The starting design is a 92-residue helical minibinder that lays its first helix across the strands and loops of CheW, a chemotaxis protein from Alphaproteobacteria.

Target sequence: MNTDSEQVFNEYVTAMVGGQLFGLPIRRVQDVFLPDRLTKVPLASPEIGGLINLRGRIVTLVDLAYRLGLSRRSETSMAIGVELAGESYGLLIDSVGEVMNLDAAALERNPINLDPRLAAVSSGIYRLEEQLLLVLDVDRVLAIDTSAAAA

Starting design: DEEDEEAERKFRILFSMFLTDLEIFEEEIGDEDDEEFNEEKVFEALKEADDFEEIRKKMIKIGKLMLEEFEKYPDELSDEGKQIRKYLKKLQ

Predicted structure:
Amino acid sequence: MNTDSEQVFNEYVTAMVGGQLFGLPIRRVQDVFLPDRLTKVPLASPEIGGLINLRGRIVTLVDLAYRLGLSRRSETSMAIGVELAGESYGLLIDSVGEVMNLDAAALERNPINLDPRLAAVSSGIYRLEEQLLLVLDVDRVLAIDTSAAAA
Amino acid sequence: DEEDEEAERKFRILFSMFLTDLEIFEEEIGDEDDEEFNEEKVFEALKEADDFEEIRKKMIKIGKLMLEEFEKYPDELSDEGKQIRKYLKKLQ
Repeated sequence: MNTDSEQVFNEYVTAMVGGQLFGLPIRRVQDVFLPDRLTKVPLASPEIGGLINLRGRIVTLVDLAYRLGLSRRSETSMAIGVELAGESYGLLIDSVGEVMNLDAAALERNPINLDPRLAAVSSGIYRLEEQLLLVLDVDRVLAIDTSAAAA
Repeated sequence: DEEDEEAERKFRILFSMFLTDLEIFEEEIGDEDDEEFNEEKVFEALKEADDFEEIRKKMIKIGKLMLEEFEKYPDELSDEGKQIRKYLKKLQ
């Protein structure tokens, strides 16, 4: 009988953006910070929330609500620090939640009727008691404008 | 090694979440003339005010998770672990 199964758990940092709960795989997260208390560099692009100096490093802020077509809750936001290809980014969020340890077997595919902008950056969902948690694909979020910027 | 690096990384993430909650709370209760972070004032308000019970519970939960990671690898997290033990005493 080969029915031995092992529970595998994934850890996520949770965040609220425009009323939607997201989970970021903890291995993609560097830290959480408050960008409003840091020096800002103005930008023309509406999809880039700004540049900040974080302890001597330039971090590109990404307005996640704007990119996903969600309503902004405040001009003052928190940010989750992530890295891609040696570059530092801060994903603007409304609030940070907690670290959740969720059973990998409970991860579901995106629903067919999920908003296309969310579906483009969601790698799956968890059904919690009162809401859905969308697992955010950090690479897809950051790739939206990467080819345009390189050109 | 890999387990030490994962515990240290998780601790740093939790620590940044804890400090961010403190900074946000300090801003809510802060005096407009007060430019410096005042730990004692912040923790006294967190401990005593019923209106802030939920953020206090969240910070205690985060702090306990940090101590779990610290106890796995105390040499790598020594200074921060001591600081979190101090903060948890003030919150509880």

On that helix, the binder's Glu6 and Lys10 form salt bridges with the target's Arg27 and Glu11, while Arg9, Ser16 and Thr20 hydrogen-bond to the target's backbone. Binder residues Ile13, Leu14 and Met17 cover nonpolar side chains, and Glu23 and Ile24 rest on the target's Leu34. From the binder's third helix, Lys58 and Lys61 reach target residues Val96 and Glu98.

All structures and binding effects here are computed, not measured. Each variant is built on and compared with the template, the best design so far, and replacements always refer to the binder.

For this binder, Ile13→Val/Leu14→Ala/Met17→Pro/Glu27→Asp is predicted to hinder binding severely. No reliable pose emerges. In the template, Ile13 covers the target's Ile26 and Val29, Leu14 its Val99, and Met17 its Val32, Val96, Glu98 and Val99. Shrinking all three probably strips away nonpolar packing, and proline may also distort the helix.

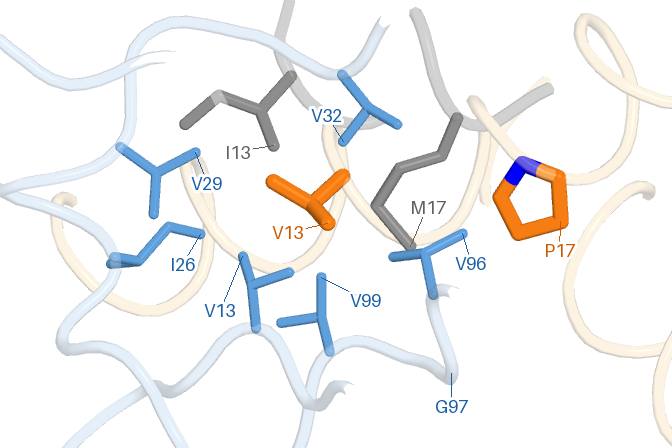
Met17→Pro and Ile13→Val, overlaid on the template's pose near target Ile26, Val32 and Val99, with old side chains gray, new ones orange and target residues blue. The close-ups each come from a single predicted structure, whose polar contacts are dashed; a bond that most other predictions lack is treated as absent in the text.

Per the model, binding after Arg9→Lys/Lys10→Phe/Met17→Asn/Glu23→Gln moves sharply downward. The binder has no dependable placement. Phenylalanine cannot keep the salt bridge to the target's Glu11, and asparagine brings a short polar group to the valines that Met17 covered. Either could contribute.

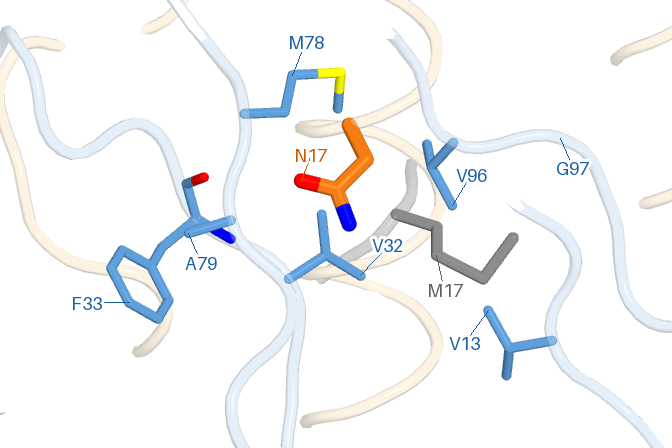
Met17→Asn, overlaid on the template's pose near target Val13, Val32 and Val96.

Ser16→Ala/Glu23→Gln/Glu27→Lys/Lys86→Ala is computed to be unfavorable for binding. Alanine still touches the target's Val32 but lacks the hydroxyl that bonded to its backbone. The binder's Gln23 and Lys27 only graze the target's Leu34, and position 86 makes no lasting contact. The lost hydrogen bond may matter in this combination.

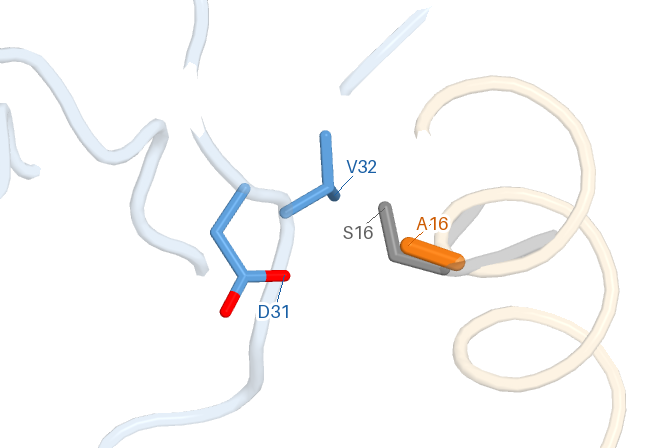
Ser16→Ala beside target Asp31 and Val32.

Arg9→His/Glu23→Gln/Glu27→Lys leaves predicted binding essentially unchanged. Arginine bonded to the backbone of the target's Arg27 and Val29; histidine bonds to that of Ile26 and Val29 and leans on Ile26, apparently doing a similar job. The binder's Lys27 gains a salt bridge with the target's Asp36, while Gln23 largely withdraws from target Leu34.

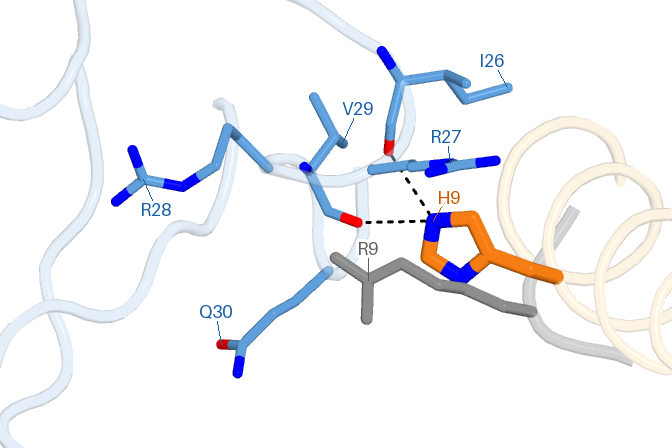
Arg9→His beside target Ile26, Arg27 and Val29.

The Met17→Phe/Thr20→Met/Glu27→Gln change badly hurts predicted binding. The complex cannot be modelled with confidence. The template's Thr20 bonds to the backbone of the target's Val32 and nestles against Leu34 and Met78. Methionine lacks the hydroxyl for that bond, and a rigid ring at position 17 may fit poorly where a flexible chain lay.

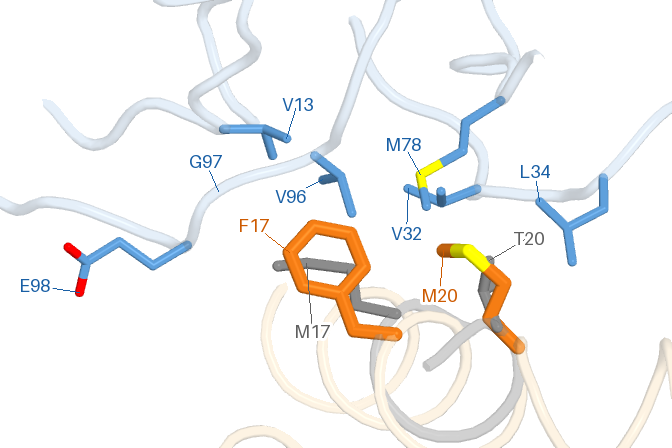
Met17→Phe and Thr20→Met near target Val32, Leu34, Met78 and Val96.

Adding Glu6→Gln/Lys10→Arg/Ile13→Leu/Glu23→Asp to the binder should make binding no different, by the prediction. Arg10 preserves the salt bridge to the target's Glu11, and Leu13 extends its packing to target Gln30 and Asp31. The bridge to the target's Arg27 goes, but Asp23 forms one with its Arg37. Some packing on target Val32, Val96 and Val99 is also lost, so gains and losses may cancel.

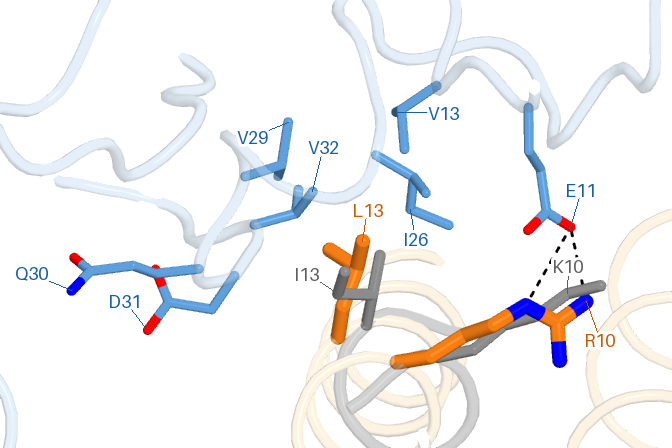
Ile13→Leu and Lys10→Arg near target Glu11, Ile26, Val29 and Gln30.

For this binder, Arg9→Glu/Ile13→Ala/Leu14→Gln greatly hinders modelled binding. No trustworthy pose is found. Glutamate cannot donate hydrogen bonds to backbone carbonyls as arginine can. The other replacements remove nonpolar cover from the target's Ile26, Val29 and Val99, which plausibly compounds the loss.

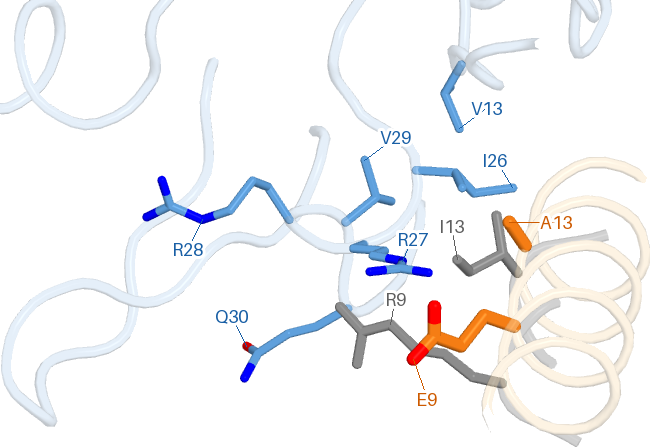
Ile13→Ala and Arg9→Glu near target Ile26, Arg27 and Val29.

Per the model, Arg9→His/Glu23→Gln/Leu77→Tyr moves binding neither up nor down. Histidine again bonds to the backbone of the target's Ile26 and Val29, and Gln23 keeps the contact with its Leu34. Tyr77, in a binder loop, has no stable partner on the target. Arginine itself thus seems dispensable at position 9.

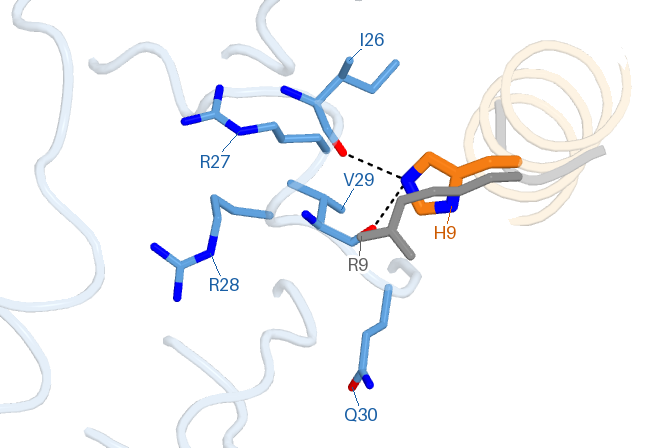
Arg9→His with target residues Ile26 through Gln30.

Arg9→Met/Lys10→Thr/Ile13→Met/Glu23→Tyr is strongly unfavorable in the prediction. The binder's position becomes uncertain. Methionine at 9 offers the target's backbone no side-chain donor, and threonine at 10 has no charge to pair with the target's Glu11. Losing both polar anchors is a likely cause, though the other replacements cannot be cleared.

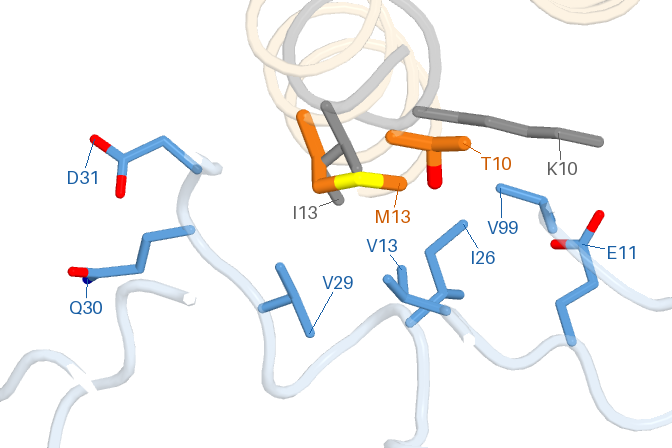
Ile13→Met and Lys10→Thr near target Glu11, Ile26 and Val29.

Glu6→Asp/Lys10→Tyr/Met17→His greatly weakens predicted binding to the target. No convincing arrangement remains. Tyrosine gives up the charge facing the target's Glu11, and histidine puts a polar ring against its valines. Every variant lacking Met17 has fared badly, which suggests a demanding site, although each carries other replacements.

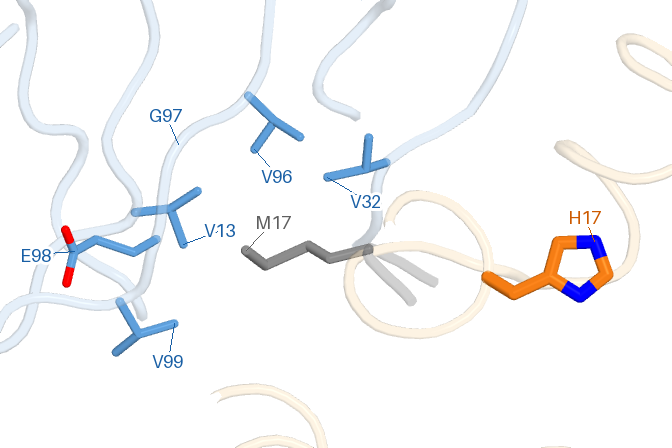
Met17→His, overlaid on the template's pose near target Val32, Val96 and Val99.

The Glu6→Arg/Lys10→Arg/Glu23→Leu/Glu27→Met change is expected to hurt binding. Arg10 retains the bridge to the target's Glu11, Leu23 still meets its Leu34, and Met27 reaches its Arg37. Arg6, however, loses contact with the target's Arg27. Since neutral glutamine at position 6 was tolerated in another combination, repulsion between like charges is a reasonable suspect.

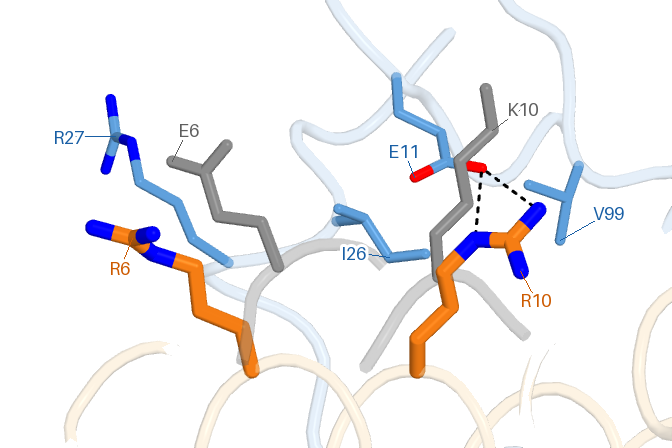
Lys10→Arg and Glu6→Arg near target Glu11, Ile26 and Arg27.

Adding Ile24→Ala/Glu27→Lys/Ile62→Thr/Asp75→Gly should make binding tighter, according to the model. Alanine keeps the contact with the target's Leu34, and Lys27 now lies against it too, where glutamate had no settled contact. Thr62 and Gly75 do not engage the target. Elsewhere, the binder's Met17 gains packing on target Val13, and Lys61 on target Glu98. The helix may seat more closely, but no single replacement can be credited, and Lys27 brought no net gain in earlier combinations. This variant becomes the template.

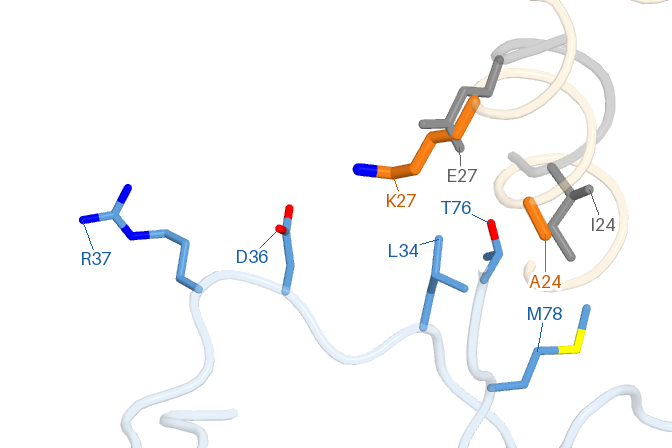
Ile24→Ala and Glu27→Lys near target Leu34, Asp36 and Arg37.

For this binder, Ile13→Thr/Glu23→Pro/Lys27→Ala is predicted to hinder binding drastically. The model offers no credible pose. Threonine puts a hydroxyl against the target's nonpolar Ile26 and Val29. Proline may bend the helix beside target Leu34, just where alanine removes the long lysine chain that rested there.

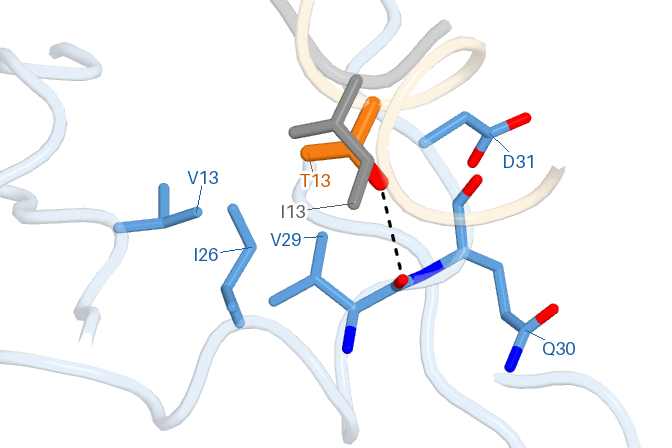
Ile13→Thr near target Ile26, Val29 and Gln30.

Per the model, binding after Arg9→His/Ser16→Ala/Lys58→Leu moves upward. His9 bonds to the backbone of the target's Ile26 and Val29, while Ala16 gives up the bond to its Val32. Leu58 loses lysine's bond to target Val96 but packs on Glu98 as well as Gly97. The binder's Arg12 gains a hydrogen bond to the backbone of target Gln30, and Lys10 and Ile13 add packing.

Histidine previously appeared in neutral variants and Ala16 in a weaker one, so Leu58 or the combination may be responsible. Evidently the serine's hydrogen bond is not essential. All three replacements pass into the template.

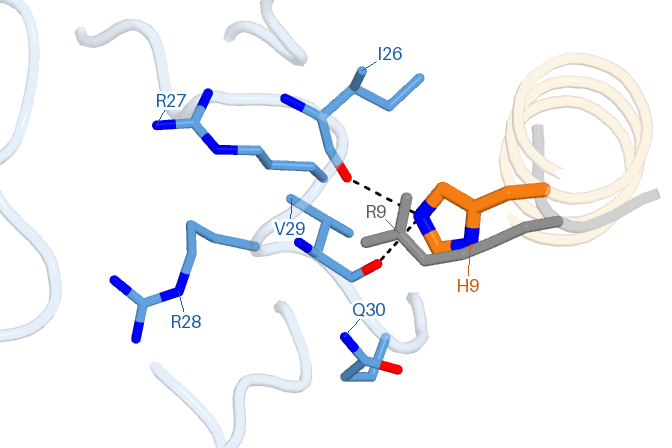
Arg9→His near target Ile26, Val29 and Gln30.

Arg12→His/Thr20→Tyr/Ala24→Trp/Leu58→Ser is modelled as highly unfavorable. His12 loses the bond to the target's Gln30. Tyr20 loses the bond to its Val32 and the packing on its Phe33 and Leu34. Trp24 merely brushes target Leu34 despite its bulk, and Ser58 scarcely reaches target Gly97. These scattered losses probably add up.

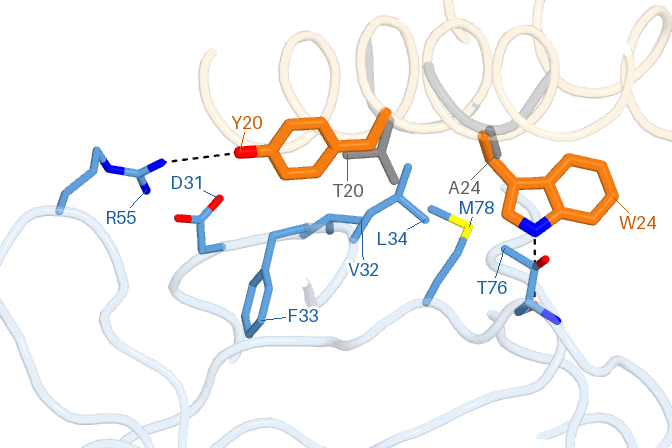
Thr20→Tyr and Ala24→Trp near target Val32, Phe33, Leu34 and Met78.

Asp21→Ile/Lys47→His/Leu67→Ile leaves computed binding about where it was. Isoleucine at 21 packs on the target's Val96, which aspartate only skimmed, but the binder's Leu65 loses contact with target Val99, perhaps offsetting the gain. Positions 47 and 67 make no persistent contact with the target.

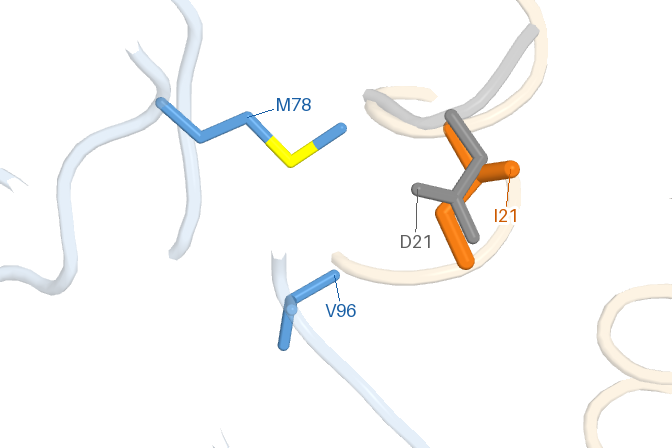
Asp21→Ile beside target Met78 and Val96.

The Arg12→Gln/Leu14→Glu/Asp21→Leu/Lys61→Asp change is predicted to hurt binding greatly. Leu21 gains packing on the target's Met78 and Val96, but Gln12 drops the bond to its Gln30, and its Val99 loses most of the cover from binder positions 14 and 65. Asp61 replaces the salt bridge to target Glu98 with a like charge. The added packing apparently cannot repay these losses.

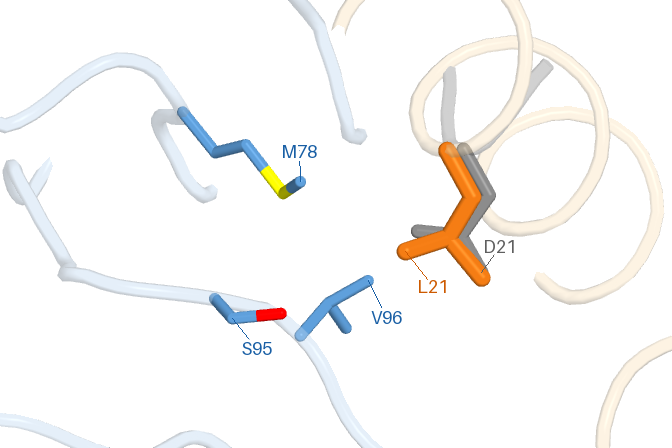
Asp21→Leu near target Met78, Ser95 and Val96.

Adding Glu2→Leu/Asp31→Lys/Asn38→Thr to the binder is expected to make little difference to binding. These positions, at the start of the first helix and in a loop, have no sustained contact with the target before or after, which probably explains the indifference.

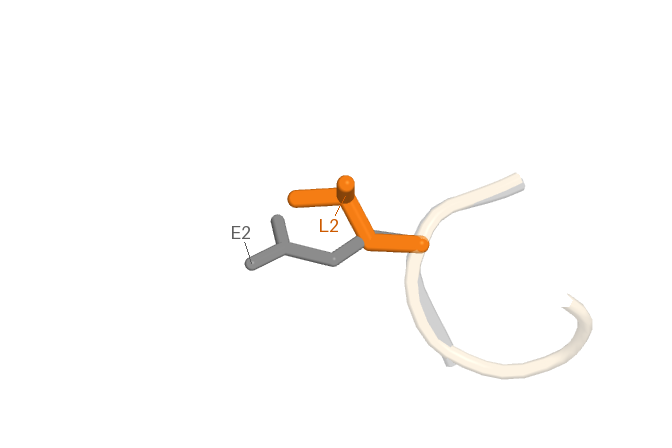
Glu2→Leu, with no target residue close enough to be drawn.

The best design overall carries Arg9→His/Ser16→Ala/Ile24→Ala/Glu27→Lys/Lys58→Leu/Ile62→Thr/Asp75→Gly. It is predicted to bind far better than the starting design, with a confidently modelled interface.

Final design: DEEDEEAEHKFRILFAMFLTDLEAFEKEIGDEDDEEFNEEKVFEALKEADDFEEIRKLMIKTGKLMLEEFEKYPGELSDEGKQIRKYLKKLQ

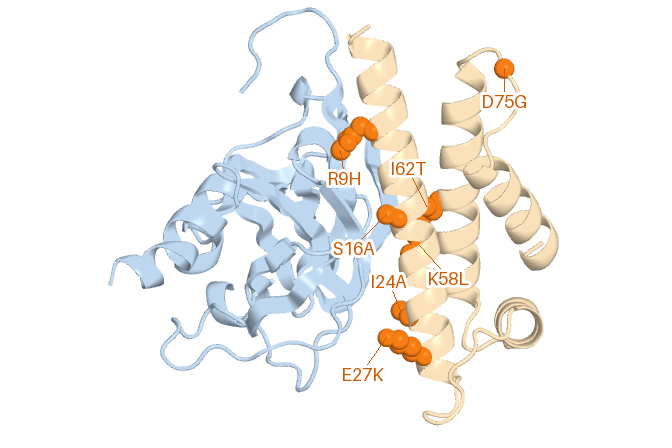
The final complex, with the target pale blue, the binder pale orange and side chains that differ from the start shown as orange spheres.

The predictions favor an unbroken helix with a nonpolar center, though grouped replacements leave each position's share uncertain. That center comprises Met17 over the target's Val13, Val32, Val96 and Val99, isoleucine or leucine at 13 against its Ile26 and Val29, and Leu14 on its Val99. Around it, the favored binder offers hydrogen bonds to the target's backbone from histidine or arginine at 9, from Arg12 and from the compact Thr20. Positive charges at 10 and 61 pair with the target's Glu11 and Glu98. At the margins, the best design has Ala24 and Lys27 near target Leu34, and Leu58 on target Gly97 and Glu98.

The predictions disfavor combinations that put proline in the first helix, small or polar residues at 13, 14 or 17, rings at 17, or bulky side chains at 20. They also argue against setting a like charge opposite the target's Arg27 or Glu98, and against gaining peripheral packing at the cost of the central contacts.